User: My target is a YbaK/aminoacyl-tRNA synthetase-associated domain-containing protein from Thermoprotei, and I have a 66-residue minibinder for it.

Target: MSTLACVDSPSDFIRRYGVDAKIVEFEESVETVEAAARAAGAPPSDIVKTLLLIVDGRPMAVLLPGDRKLDYRKLSELTKASKIRMASPDEIEELTGLMPGGLTPLSECIRGLKVIVDGSIASKERVWTGGGSMNALANVSVRDLLRALRPIVADVSQ

Starting binder: MKKPYKIGEALFESLVKNFTDEETEKFLKDFFEEAKKSPELQRIYTYAHWKFNKYRGIPPLFDPPD

Predicted structure:
Amino acid sequence: MSTLACVDSPSDFIRRYGVDAKIVEFEESVETVEAAARAAGAPPSDIVKTLLLIVDGRPMAVLLPGDRKLDYRKLSELTKASKIRMASPDEIEELTGLMPGGLTPLSECIRGLKVIVDGSIASKERVWTGGGSMNALANVSVRDLLRALRPIVADVSQ
Amino acid sequence: MKKPYKIGEALFESLVKNFTDEETEKFLKDFFEEAKKSPELQRIYTYAHWKFNKYRGIPPLFDPPD
């Protein structure tokens, strides 16, 4: 029960924090960067990947553009961490109620973690994130996303 | 029911063992329509589809572990 206390929907999150965002449902799965970019009519750099990591035993979320990968060295330097790994599917669901392919930053559970947003995202006006299901995306004001998530903004991509 | 990830993994393994990539893709597309009807089926579909995309080298919306 306690691991589910924070579970919400992107719609609930958007309403609660006053985020300028629109959830769009599609006829097909949008669970890959390529499929999301095609569906949104946007470049991969405007697609946001949401990663859930275990950093020295503690959960952390990292938001990256679709055309980049996490730079573990930069993240290690930023966090002073000795061990960094991706959360397992079981850990993702236990912490967030979300599936690995359905991660979205529009989540009270994600907001409750330490959140790092890559600098390349922070400089944009709007981005596309996961929309909370296998066939949904959300177009989101970056300004509002940063205000709602209260992240560390840093260069952690490669 | 067993955890959705174990079921989704077993589905993925069965599909790639018994079908071509094209046939597996068609199965998952058809399953997607049924999966919309149930949260439990959605979890199974999403995991199997994620595993199939990873198997084919297609990047997901998140970076998987190395």
């Amino acid at each position: 029960m306690s691991t589910l206390a924070c579970v919400d929907s992107p719609s609930d999150f958007i309403r609660r924090y006053g985020v300028d965002a629109k959830i769009v449902e599609f006829e097909e799965s949008v669970e890959t960067v390529e499929a999301a970019a095609r569906a949104a009519g946007a470049p991969p750099s405007d697609i946001v990947k949401t990663l859930l990591l275990i950093v020295d035993g503690r959960p952390m979320a990292v938001l990256l553009p679709g055309d980049r990968k996490l730079d573990y060295r930069k993240l290690s330097e930023l966090t002073k961490a000795s061990k960094i790994r991706m959360a397992s599917p079981d850990e993702i669901e236990e912490l967030t109620g979300l599936m690995p392919g359905g991660l979205t930053p529009l989540s009270e559970c994600i907001r409750g973690l330490k959140v790092i947003v890559d600098g390349s995202i922070a400089s944009k006006e709007r981005v596309w994130t996961g929309g909370g299901s296998m066939n949904a995306l959300a177009n989101v004001s970056v300004r509002d996303l940063l205000r709602a998530l209260r992240p560390i903004v840093a260069d952690v991509s490669q | 029911m067993k955890k959705p990830y174990k079921i989704g993994e077993a589905l993925f393994e069965s599909l790639v063992k018994n079908f071509t990539d094209e046939e597996t893709e068609k199965f998952l597309k058809d399953f997607f329509e049924e999966a919309k009807k149930s949260p439990e089926l959605q979890r199974i579909y999403t995991y199997a589809h994620w595993k199939f995309n990873k198997y084919r080298g297609i990047p997901p919306l998140f970076d998987p572990p190395d």

What is the site like?

Reply: The target offers exposed backbone around Glu31 to Val33, nonpolar surface at Pro89, Met99, Pro100 and Met134, and acidic side chains including Asp90 and Glu93. The binder meets it with three helices and a C-terminal loop. All structures and outcomes here are computed predictions, untested by experiment. Each step is compared with the working design, meaning the best so far.

User: Binder Pro59 makes a backbone hydrogen bond with target Val33. Tell me whether P59N gains or loses affinity.

Reply: Neither; predicted affinity is about unchanged. Asn59 keeps that bond, rests against Val33 and hydrogen-bonds to the backbone of target Gly66. The extra contacts bring no clear benefit, so proline stays.

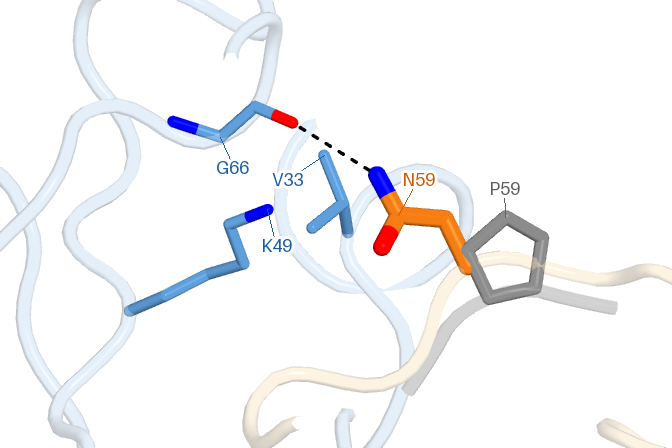
P59N near target Val33, Lys49 and Gly66, with the old side chain gray, the new one orange and target residues blue. Only one of the repeated predictions is pictured each time, with dashes for its possible hydrogen bonds; only those that persist from model to model count as bonds in the text.

User: In the same loop, Ile58 lies against target Thr32. Is I58E an upgrade?

Reply: No, more of a predicted sidegrade. The glutamate cannot be placed reliably, so contacts offer no explanation.

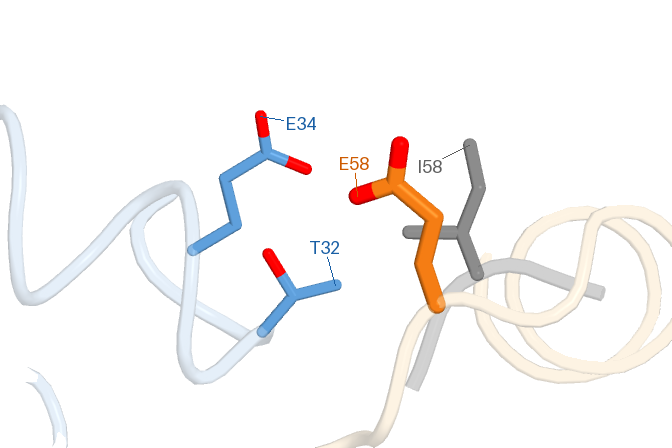
I58E beside target Thr32 and Glu34.

User: With I58H at that Thr32 contact, is binding tightened or loosened?

Reply: Seemingly neither, as modelled. His58 only grazes target Glu34. Elsewhere, binder Lys2 gains contact with target Asp90, while binder Thr46 loses its hydrogen bond to target Glu31. Position 58 appears tolerant, and isoleucine stays.

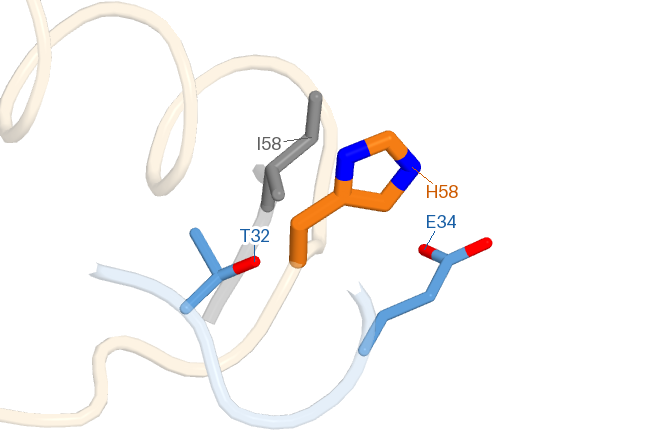
I58H beside target Thr32 and Glu34.

User: Binder Asn53, in the third helix, also touches target Thr32. Does N53D gain or lose affinity?

Reply: It loses predicted affinity, and its pose is uncertain. A negative charge may be unwelcome near the target's Glu31 and Glu34, but that is only an inference.

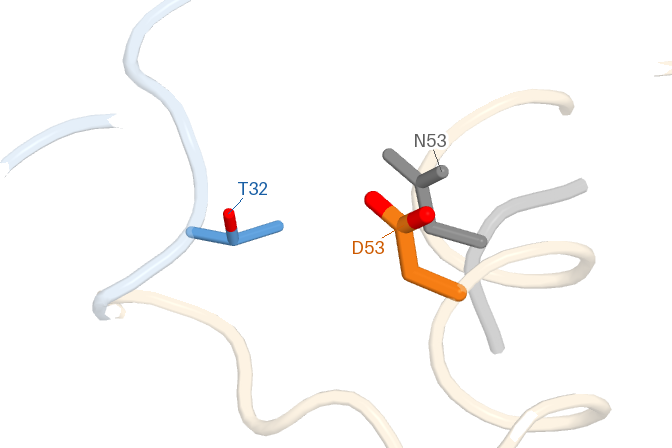
N53D next to target Thr32.

User: Lys36, in the binder's second helix, brushes target Met134. Is K36H an upgrade?

Reply: No, a sidegrade in the predictions. His36 only skims target Met134 and Asn135, so the position probably contributes little either way. Lysine stays.

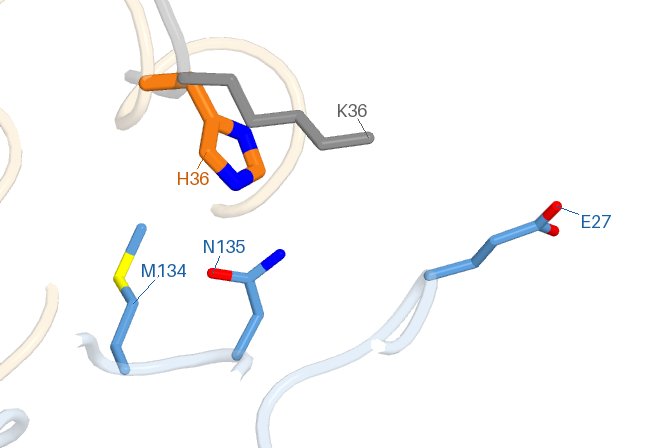
K36H with target Glu27, Met134 and Asn135.

User: Arg43, in the binder's third helix, forms a salt bridge with target Glu93 and touches Met99. Does R43K tighten or loosen binding?

Reply: Neither, by the look of the prediction. Lys43 keeps the Met99 contact but loses the bridge. A new salt bridge between binder Lys3 and target Asp90 may compensate. Arginine is retained.

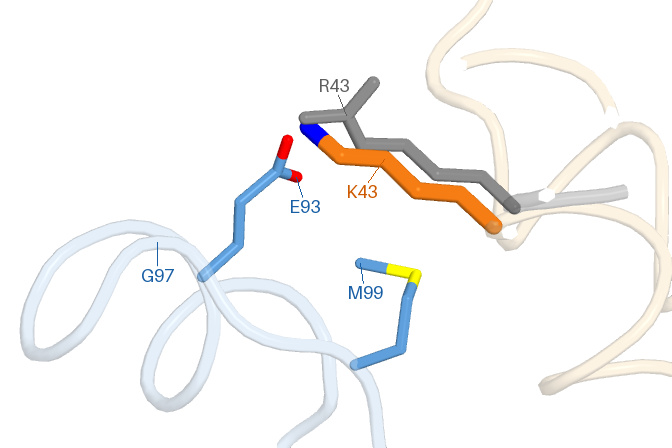
R43K with target Glu93, Gly97 and Met99.

User: Phe32, in the binder's second helix, nestles against target Glu27, Glu28, Ser29, Met134 and Asn135. Tell me whether F32N gains or loses affinity.

Reply: It is predicted to lose affinity. No dependable pose emerges, but a small polar amide probably cannot replace a ring that spans two target loops.

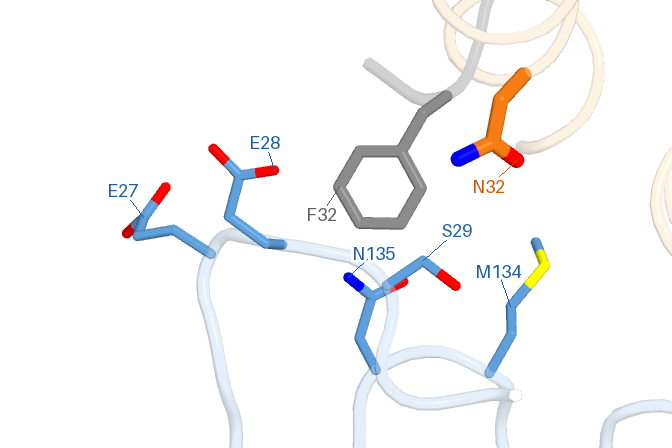
F32N among target Glu27, Glu28, Ser29, Met134 and Asn135.

User: Near the binder's C-terminus, Pro65 just reaches target Met86. Is P65A an upgrade?

Reply: Yes, a large predicted upgrade. Ala65 settles against target Met86 and Ser88 and forms a backbone hydrogen bond with Ala87, although binder Asp63 leaves target Leu51. Unlike proline, alanine has a backbone NH and no constraining ring, which may let the tail pair with the target. P65A joins the working design.

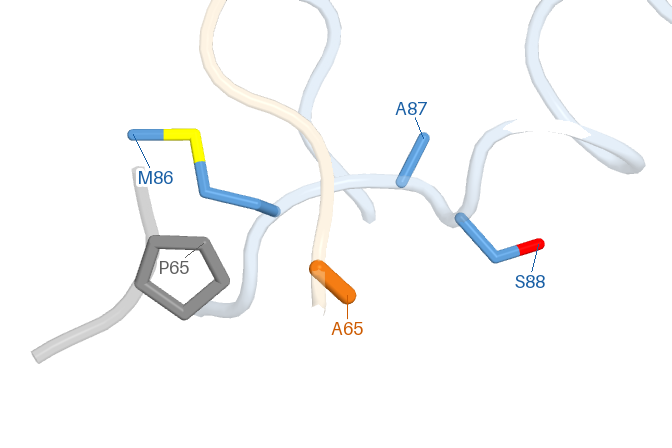
P65A near target Met86, Ala87 and Ser88, with the old binder laid onto the new pose.

User: Binder Phe62, in the loop, contacts target Glu31, Pro100 and Gly101. With F62R, is binding tightened or loosened?

Reply: Greatly loosened, as modelled. Arg62 hydrogen-bonds to the Pro100 backbone and touches target Leu103, while binder Pro64 loses target Pro89. This spot likely suits a flat, nonpolar ring better than a flexible, charged chain.

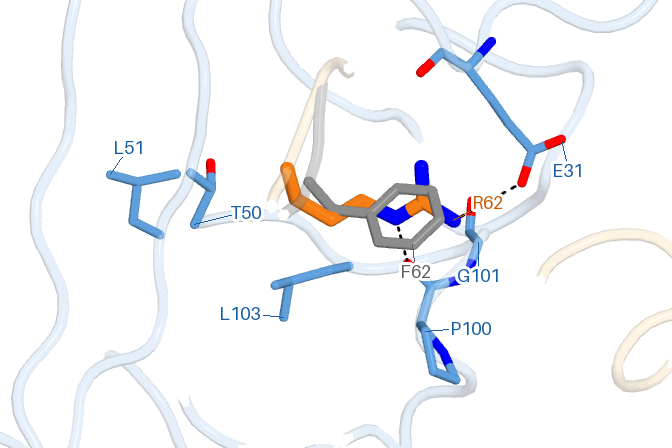
F62R with target Glu31, Pro100, Gly101 and Leu103.

User: Back at binder Arg43, which contacts target Glu93 and Met99, is R43Y an upgrade?

Reply: No, a large predicted downgrade. Tyr43 keeps only Met99. Lysine also gives up the salt bridge without a penalty, albeit before P65A, so the likelier problem is the ring's bulk or the missing positive charge.

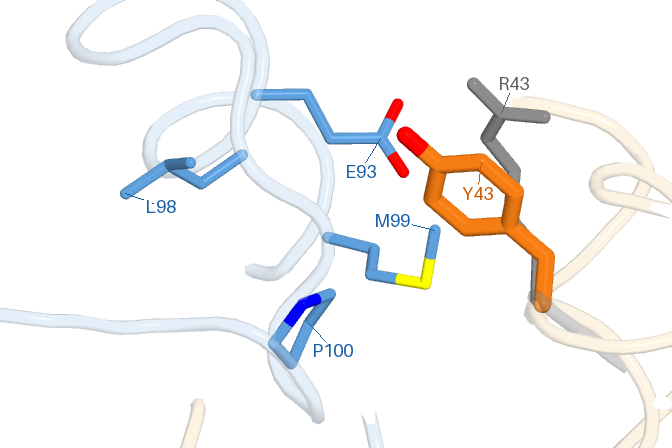
R43Y with target Glu93, Met99 and Pro100.

User: Leu61, in the binder's loop, pairs with the backbone of target Glu31 and leans on Glu31 and Thr32. Does L61A gain or lose affinity?

Reply: It loses a great deal of predicted affinity. Ala61 keeps those contacts, but the binder shifts on the target. Leucine's bulk may be what seats the loop.

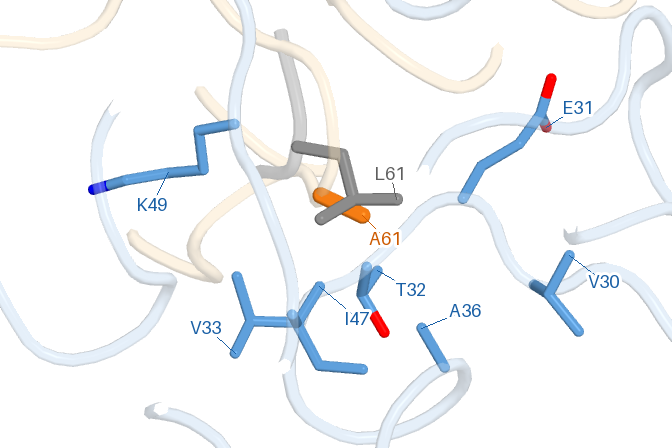
L61A with target Glu31, Thr32, Val33, Ala36 and Ile47.

User: Gln42, in the binder's third helix, touches target Met99 and Met134. Is Q42M an upgrade?

Reply: No, a steep downgrade in the predictions. Met42 touches both methionines too, so its own contacts don't explain the loss. Binder Phe32 loses target Asn135, and binder Thr46 and Phe62 lose contacts with target Glu31, suggesting a wider disturbance.

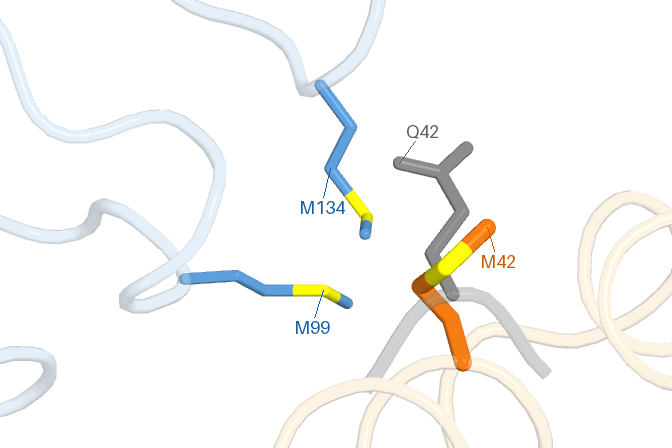
Q42M beside target Met99 and Met134.

User: Pro60, in the binder's loop, lightly brushes target Glu31, Thr32, Val33 and Lys49. With P60S, is binding tightened or loosened?

Reply: Greatly tightened, by the look of the prediction. Ser60 makes the same faint contacts. Elsewhere some contacts disappear, while binder Met1, His49 and Trp50 gain packing against target Asp90, Glu31 and Met86, respectively. The benefit may be indirect, with a freer backbone letting the binder settle. P60S is carried forward alongside P65A.

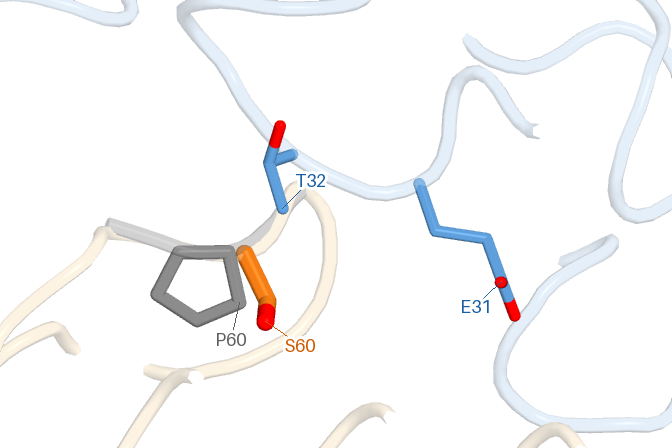
P60S beside target Glu31 and Thr32.

User: Tyr5, in the binder's first helix, sits against target Pro89, Asp90 and Pro100 and hydrogen-bonds to Glu93. Tell me whether Y5W gains or loses affinity.

Reply: Predicted affinity falls sharply. Trp5 keeps the packing but bonds to Asp90 instead of Glu93, and binder Met1 and Lys2 lose their hold on Asp90. The larger ring may displace the binder's N-terminus.

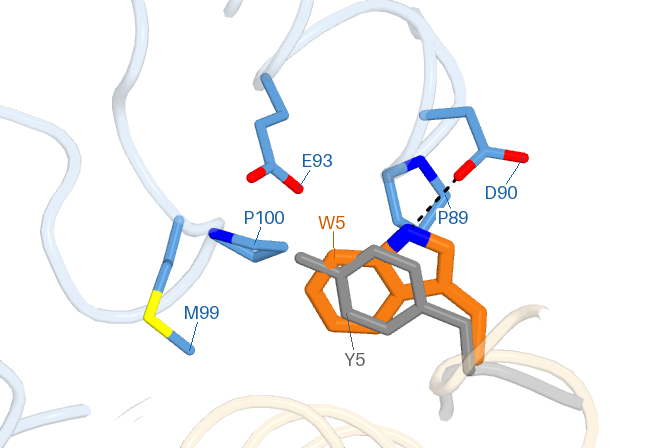
Y5W with target Pro89, Asp90, Glu93 and Pro100.

User: Pro64, in the binder's tail, now rests on target Leu51, Leu70 and Met86. Is P64M an upgrade?

Reply: Yes, a predicted upgrade. Met64 lies on a different patch, target Pro89, Ile92 and Pro100, and binder Leu61 gains contact with target Ile47. A long, flexible, nonpolar side chain plausibly fits that hydrophobic surface well. P64M joins the working design.

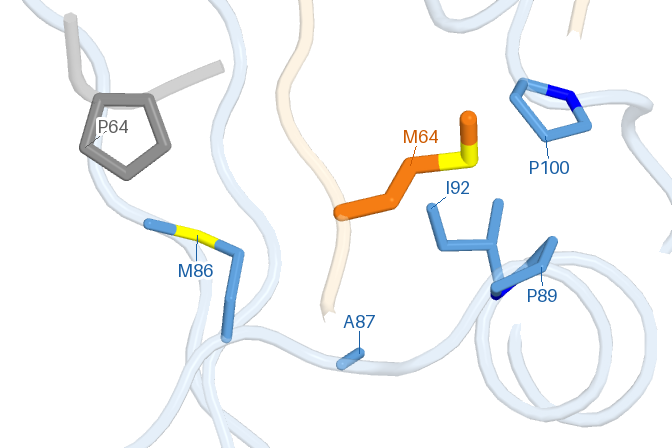
P64M near target Met86, Pro89, Ile92 and Pro100, with the old binder laid onto the new pose.

User: His49, in the binder's third helix, hydrogen-bonds to target Glu31. Does H49T tighten or loosen binding?

Reply: Seemingly neither, as computed. Thr49 makes no lasting target contact, so the bond may be dispensable, or offset by binder Tyr45 reaching target Ser29. Histidine stays.

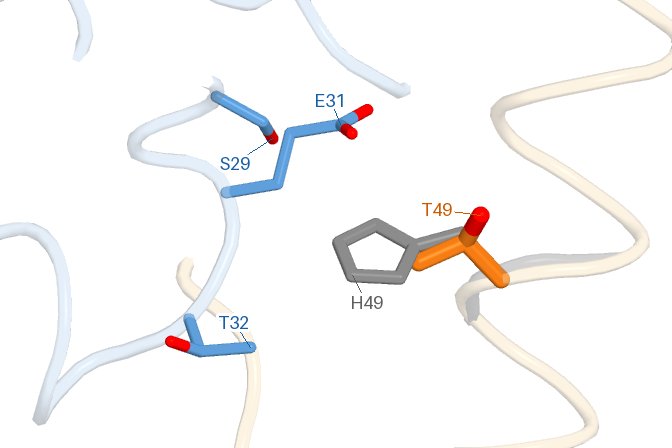
H49T with target Ser29, Glu31 and Thr32.

User: Does H49I, replacing that same partner of Glu31, gain or lose affinity?

Reply: It loses predicted affinity. Ile49 hardly reaches Glu31, and binder Thr46 loses its bond to that glutamate. Since threonine is tolerated, the trouble may be a bulkier, wholly nonpolar side chain beside a carboxylate.

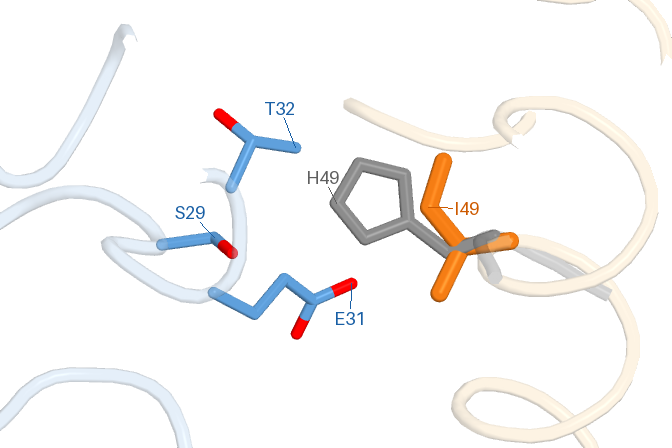
H49I with target Ser29, Glu31 and Thr32.

User: Lys29, in the binder's second helix, has no persistent target contact. Is K29S an upgrade?

Reply: No, more of a predicted sidegrade. Ser29 doesn't engage the target either, which probably explains the indifference. Lysine stays.

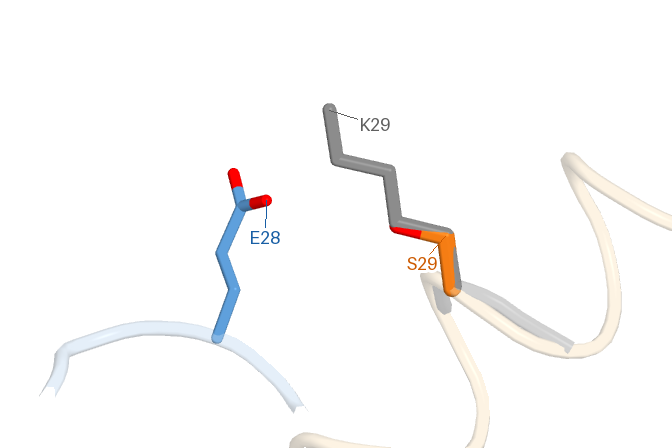
K29S with target Glu28.

User: Which design comes out best, and what does this target want?

Reply: The best carries P60S/P64M/P65A and is predicted to bind far better than the start, with a confidently modelled interface.

Final binder: MKKPYKIGEALFESLVKNFTDEETEKFLKDFFEEAKKSPELQRIYTYAHWKFNKYRGIPSLFDMAD

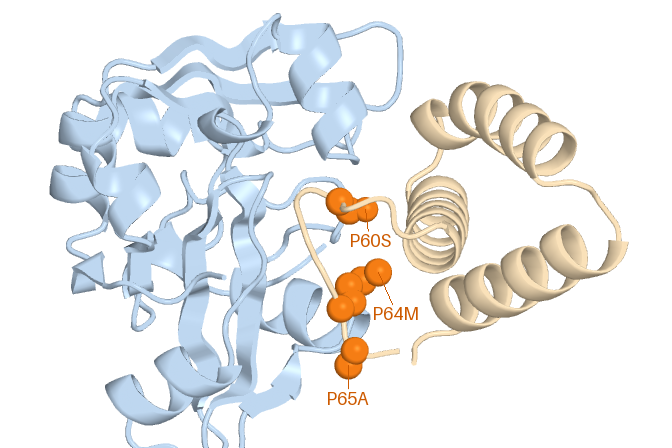
The final complex, with the target pale blue, the binder pale orange and side chains that differ from the start as orange spheres.

The predictions favor a binder loop that pairs with the target's backbone: Pro59 with target Val33, Leu61 with target Glu31 and Thr50, and Ala65 with target Ala87. They prefer serine at 60, methionine at 64 and alanine at 65 over proline, though replacing Pro59 with asparagine brings no gain.

They also favor keeping the binder's nonpolar anchors, the aromatic Phe32 and Phe62 and the bulky Leu61, along with Gln42 beside the target's methionines. Facing target Glu93, they favor tyrosine at binder position 5 and a long, positively charged side chain at 43. Binder positions 29, 36 and 58 tolerate the substitutions tried, and 49 accepts polar histidine or threonine.

They argue against shrinking Phe32 or Leu61, putting arginine at 62 or aspartate at 53, adding ring bulk at 5 or 43, and using methionine at 42 or isoleucine at 49. Keeping a residue's own contacts is no guarantee of predicted affinity, because a mutation can change how the rest of the binder sits.